# Side-chain replacements in a minibinder against a DNA-binding response regulator

The starting design was a three-helix, 66-residue minibinder that lay with its first and third helices against a largely helical face of its target, a DNA-binding response regulator. All complexes were modeled, and all binding outcomes were predictions rather than measurements.

Target sequence: MTKIKVIIADDNSFIREGLKIILNTYDEFEVVDTVNDGQEAVDFCKKHKVDIALLDVRMPNMNGVEATKIITEQTRTRPIILTTFDDDEYILDAVKNGAKGYLLKNNVPERIRDAIKTVFNGNSIMQDVVLEKIKSNLLVKKESGTKIDAKLFTEREQDIMSLIAKGYSNKEISKQLFISEGTVANYITSILGKTGLEHRTQIAIYYITGKVD

Starting binder: QTVIDLAIRMYELLIKLAYSSDGGDDDKEEFRKEMKDFRKELRKAMKENPDDEILYEMMKLVERAL

Binder helix 1 covered a mostly nonpolar surface that included target Ile15, Ile22 and Phe178, while helix 3 lay along target Phe14, Glu17 and Ile21. Each mutant was built from, and compared with, the incumbent, the best design up to that point.

## The central helix and its flanks

The predicted binding call for leucine in place of binder Ile15, with arginine in place of Lys36, was a gain. Leu15 kept target Ile15, Lys105 and Phe178 and added Asn106. Elsewhere, binder Ile4 gained target Thr25, and Tyr11 stopped packing against target Lys105. Position 36 stayed off the interface, making leucine's different branching the likelier cause. This mutant became the incumbent.

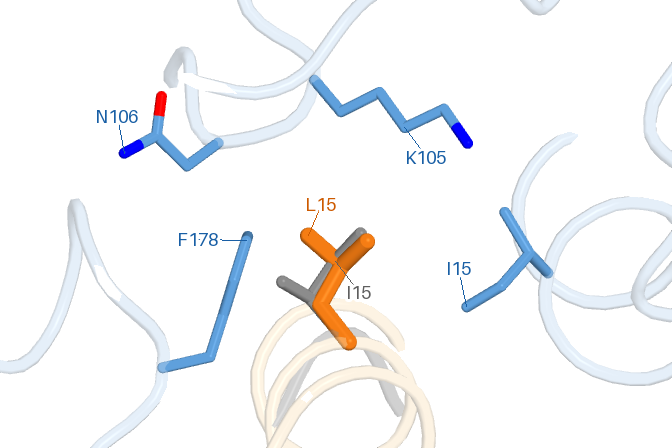
Leucine (new, orange) in place of binder Ile15 (old, gray), with target Ile15, Lys105, Asn106 and Phe178 (blue). In every panel, a dashed line is a polar contact in that particular model; a bond that most other predictions lack is treated as absent in the text.

Introduced into the incumbent, glycine in place of Asp22 and alanines in place of Asp27 and Glu57 produced no net change in predicted binding. Position 22 lost its salt bridge to target Arg156, and position 27 its hydrogen bonds to target Ser180 and Thr183; Ala57 still met target Ile21. Competition from water may have limited the value of those polar links. The incumbent stayed.

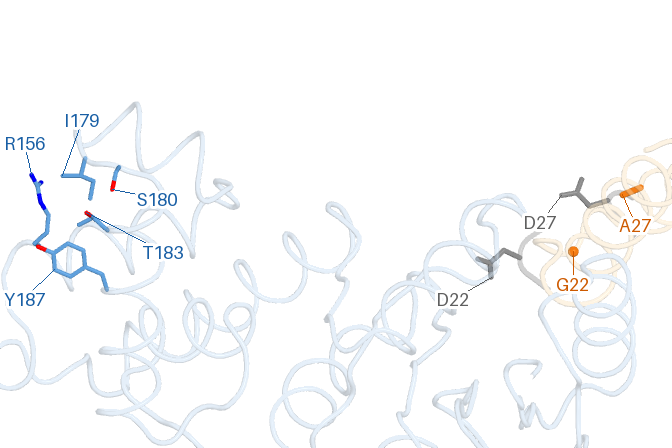
Alanine in place of Asp27 and glycine in place of Asp22, with target Arg156, Ser180 and Thr183.

If methionine was introduced in place of Leu14, valine in place of Tyr19 and phenylalanine in place of Leu61, binding was expected to weaken sharply. Both leucines had rested against target Phe14, and Tyr19 had hydrogen-bonded to target Lys105. The mutant could not be placed reliably on the target, leaving no new contacts to interpret.

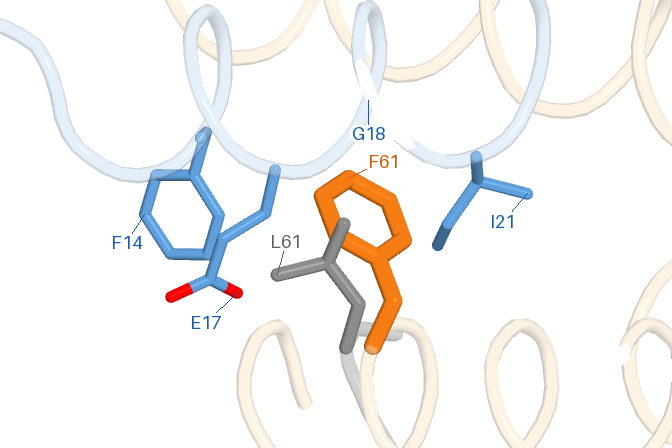
Phenylalanine in place of Leu61, with target Phe14, Glu17 and Ile21.

Tryptophan in place of Leu15, with arginine in place of Glu30, likely made a far looser binder, according to the model. Trp15 retained target Ile15, Lys105 and Asn106 but lost Phe178, and binder Tyr19 lost target Thr84 and Phe178. Position 30 had only grazed the target, so the bulky indole probably disturbed the packing.

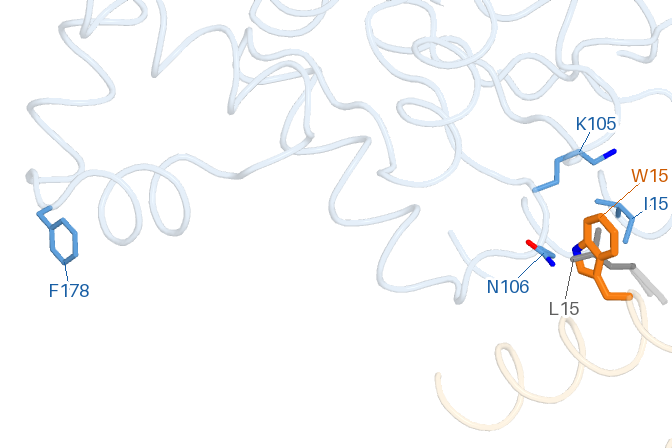
Tryptophan in place of Leu15, with target Ile15, Lys105, Asn106 and Phe178.

Histidine in place of Ala18, with valine in place of Ala65, appeared detrimental to predicted binding. His18 kept target Ile15 and added a hydrogen bond to Asn12, while Val65 remained against target Phe14. These contacts did not explain the loss.

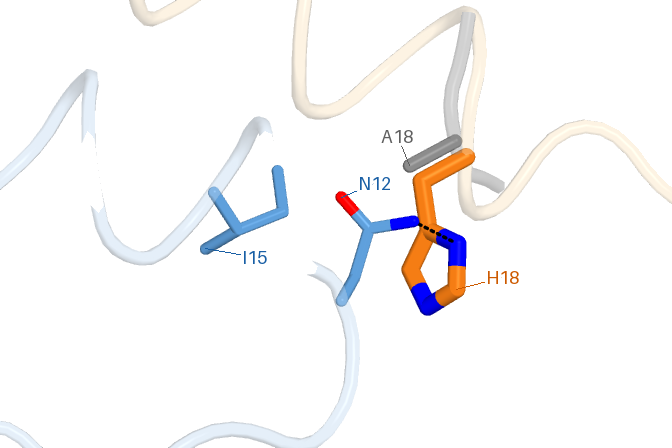
Histidine in place of Ala18, with target Asn12 and Ile15.

The computed call for tryptophan in place of Glu12, leucine in place of Ala18 and histidine in place of Phe31 was a large loss. Trp12 traded a salt bridge with target Lys175 for contact with Asn106, and His31 gave up phenylalanine's packing against target Phe178, Ile179 and Ser180. Leu18 added target Asn12 and Phe14. The lost interactions offered a plausible cause, though no replacement was isolated.

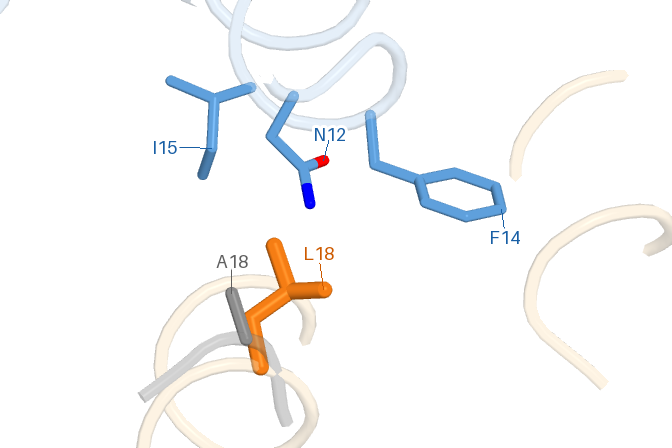
Leucine in place of Ala18, with target Asn12, Phe14 and Ile15.

Introduced together, methionine in place of Lys16, leucine in place of Asp27 and asparagine in place of Ala65 produced a predicted loss. Met16 settled against target Phe178, and Leu27 exchanged hydrogen bonds for packing against target Ile179 and Ser180. Since losing those bonds had been tolerated earlier, polar Asn65 against target Phe14 was a reasonable suspect.

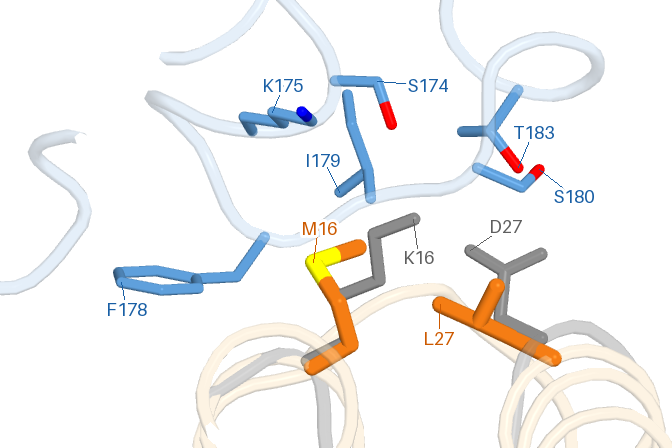
Leucine in place of Asp27 and methionine in place of Lys16, with target Phe178, Ile179 and Ser180.

If isoleucine stood in place of Ala7, valine in place of Leu14 and threonine in place of Ala65, binding was predicted to weaken greatly. Ile7 remained marginal, Val14 added target Ile15, and Thr65 kept target Phe14. However, the binder shifted, losing Ile4's contact with target Thr25 and Ile8's with target Pro109. All three new residues were beta-branched, a shape that suits helices less well and may have altered the fit.

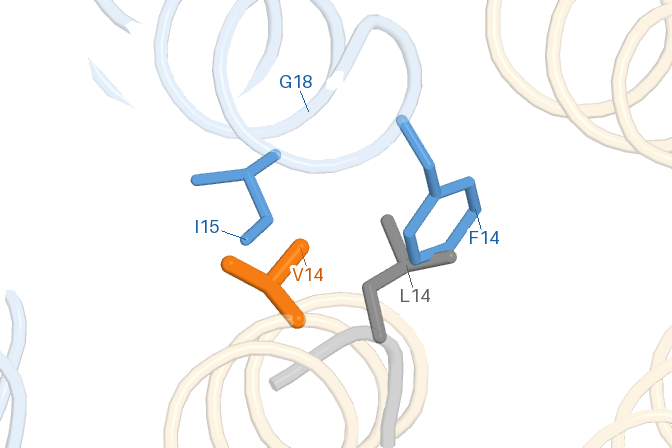
Valine in place of Leu14, with target Phe14, Ile15 and Gly18.

Tryptophan in place of Tyr19, with alanine in place of Leu61, likely made the modeled binder much looser. Trp19 preserved tyrosine's packing partners but not its hydrogen bond to target Lys105. The short Ala61 no longer reached target Phe14. Either loss could have mattered.

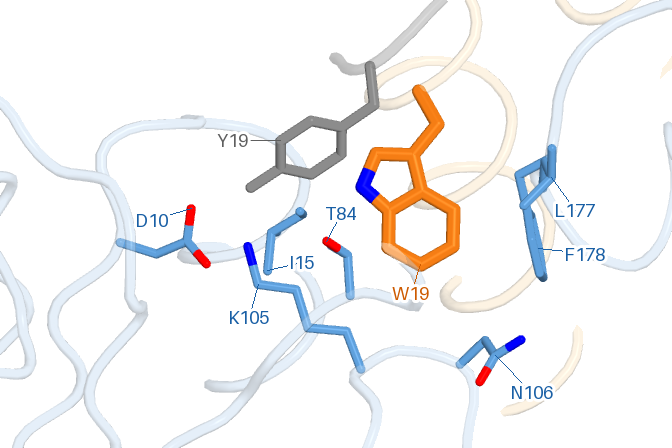
Tryptophan in place of Tyr19, with target Thr84, Lys105 and Phe178.

## The amino terminus and the third helix

Proline in place of Gln1, with asparagine in place of Ile4, appeared beneficial to predicted binding. Ile4 had simply leaned on target Thr25, whereas Asn4 both packed against and hydrogen-bonded to target Thr25 and Tyr26. An amide plausibly suited these polar neighbors, although Pro1, which made no lasting contact, could have contributed indirectly. Both replacements were carried forward.

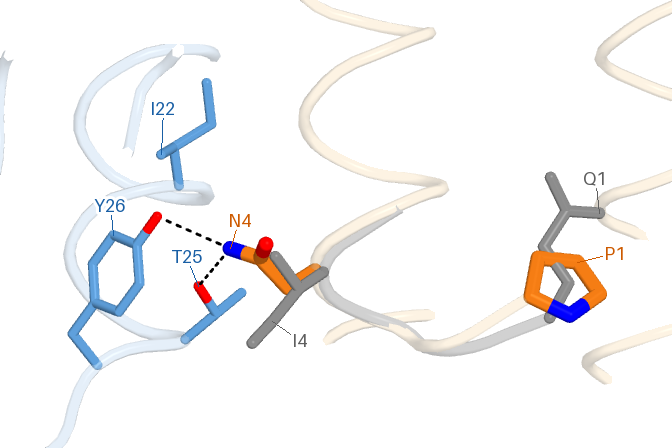
Asparagine in place of Ile4 and proline in place of Gln1, with target Thr25 and Tyr26.

The predicted call for isoleucine in place of Gly23, arginine in place of Leu61 and serine in place of Ala65 was a large loss. Ile23 found no stable partner. Arg61 formed a salt bridge with target Glu17, but Ser65 only brushed target Phe14, and binder Arg64 stopped packing against that ring. The new ion pair apparently could not offset poorer coverage of the aromatic surface.

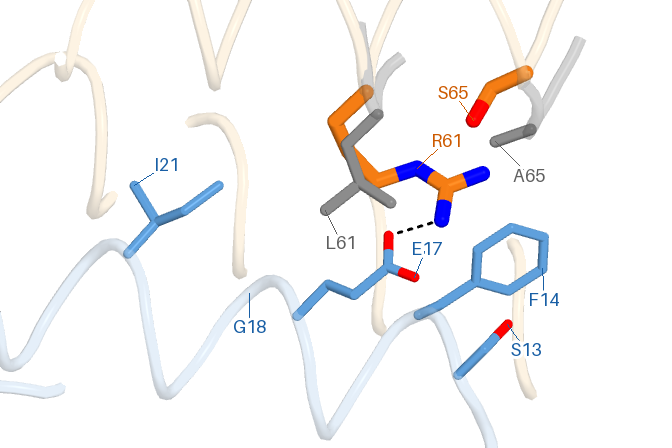
Arginine in place of Leu61 and serine in place of Ala65, with target Phe14 and Glu17.

## The outer surface and the interface rim

Introduced into the incumbent, glutamine in place of Lys33 and asparagine in place of Asp52 produced no net change in computed binding. Neither position engaged the target before or after, and the replacements were not kept.

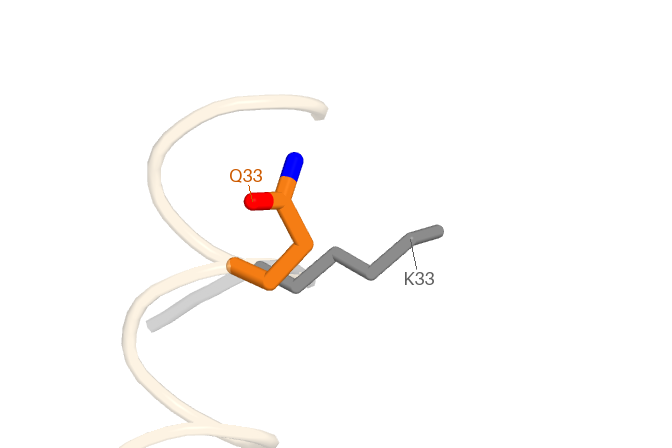
Glutamine in place of Lys33, with no target residue near enough to draw.

If valine was introduced in place of Ile8 and aspartate in place of Lys40, binding was expected to stay about the same. The smaller Val8 still reached target Pro109, and position 40 remained outside the interface. The incumbent was retained.

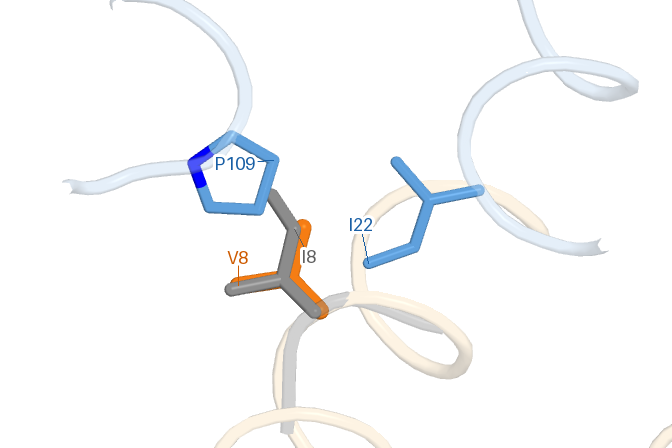
Valine in place of Ile8, with target Ile22 and Pro109.

Alanine in place of Ser20, with glycine in place of Asp22, likely left predicted binding neither tighter nor looser. Position 20 still skimmed target Phe178. The salt bridge to target Arg156 again disappeared without evident cost, suggesting that it contributed little. Neither replacement was adopted.

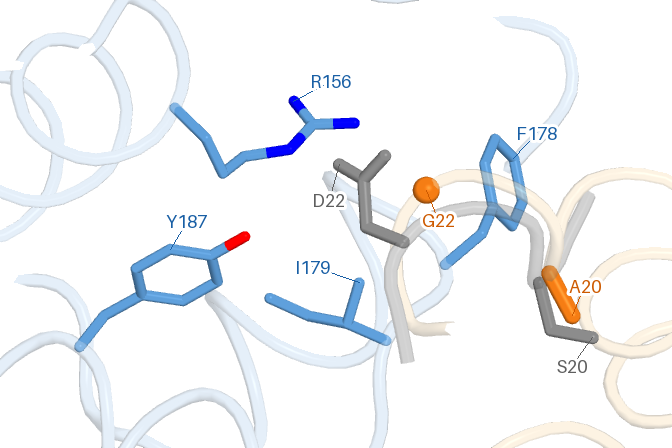
Glycine in place of Asp22 and alanine in place of Ser20, with target Arg156 and Phe178.

## Around target Phe14

Tryptophan in place of Lys16, with lysine in place of Leu61, appeared highly detrimental to modeled binding. Trp16, like its predecessor, hardly reached target Phe178. Lys61 paired with target Glu17 and met Ile21 but left Phe14, again suggesting that a salt bridge was a poor substitute for leucine's nonpolar packing.

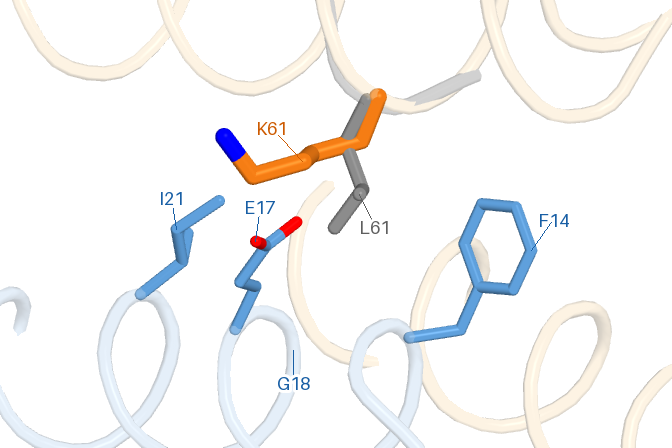
Lysine in place of Leu61, with target Phe14, Glu17 and Ile21.

The predicted call for glutamate in place of Ala18, lysine in place of Ser21 and arginine in place of Glu30 was a gain. Glu18 kept target Ile15, added Phe14 and hydrogen-bonded to Asn12. Lys21 formed a salt bridge with target Asp86 where serine had lacked a partner, and Arg30 stayed peripheral. Binder Tyr11 gained target Ile15 and Val108 but lost its hydrogen bond to the backbone of target Lys105. The new polar pairs may have helped, but their effects were not separated. All three replacements were kept.

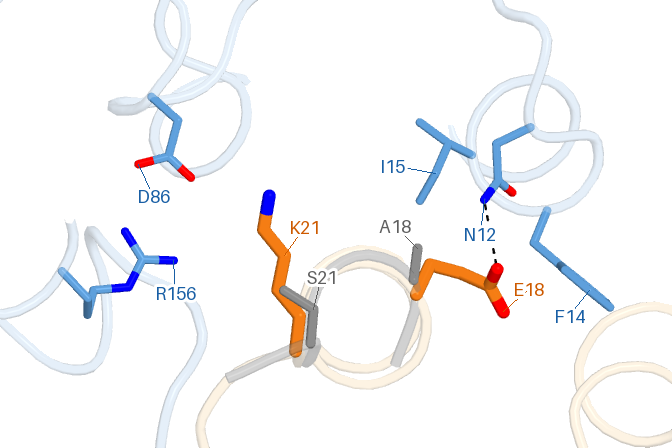
Glutamate in place of Ala18 and lysine in place of Ser21, with target Asn12, Phe14, Ile15 and Asp86.

## The interface as a whole

That mutant was the best overall and was predicted to bind far better than the starting design. Its new residues were Pro1, Asn4, Leu15, Glu18, Lys21, Arg30 and Arg36.

Final binder: PTVNDLAIRMYELLLKLEYSKDGGDDDKERFRKEMRDFRKELRKAMKENPDDEILYEMMKLVERAL

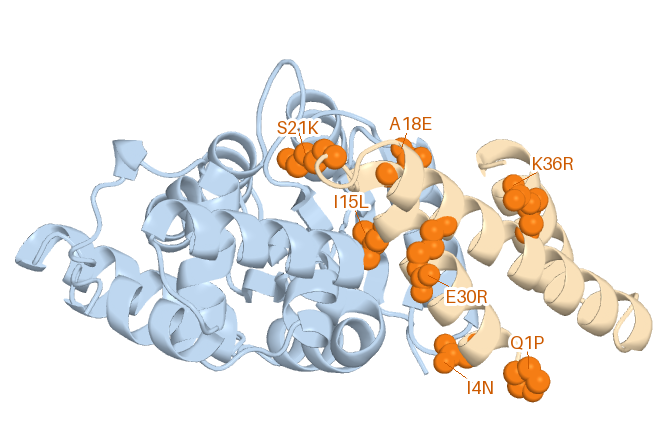
The final complex, with the target pale blue, the binder pale orange and side chains that differ from the start as orange spheres.

The predictions favored a closely fitted nonpolar center. On binder helix 1, that meant aromatic Tyr11 against target Leu19 and Ile22, and Leu15 and Tyr19 against target Ile15, Lys105 and Phe178, with Tyr19 also supplying a hydrogen bond. Binder Leu14, Leu61 and the small Ala65 covered target Phe14. Every mutant that altered one of those three fared worse, although always alongside other replacements.

Around that center, the favored designs carried polar side chains with specific partners: Asn4 for target Thr25 and Tyr26, Glu18 for target Asn12, and Lys21 for target Asp86. Not every polar link mattered, as those of binder Asp22 and Asp27 seemed dispensable. The predictions argued against tryptophan at binder positions 15 or 19, a short or positively charged residue at 61, and larger or more polar residues at 65.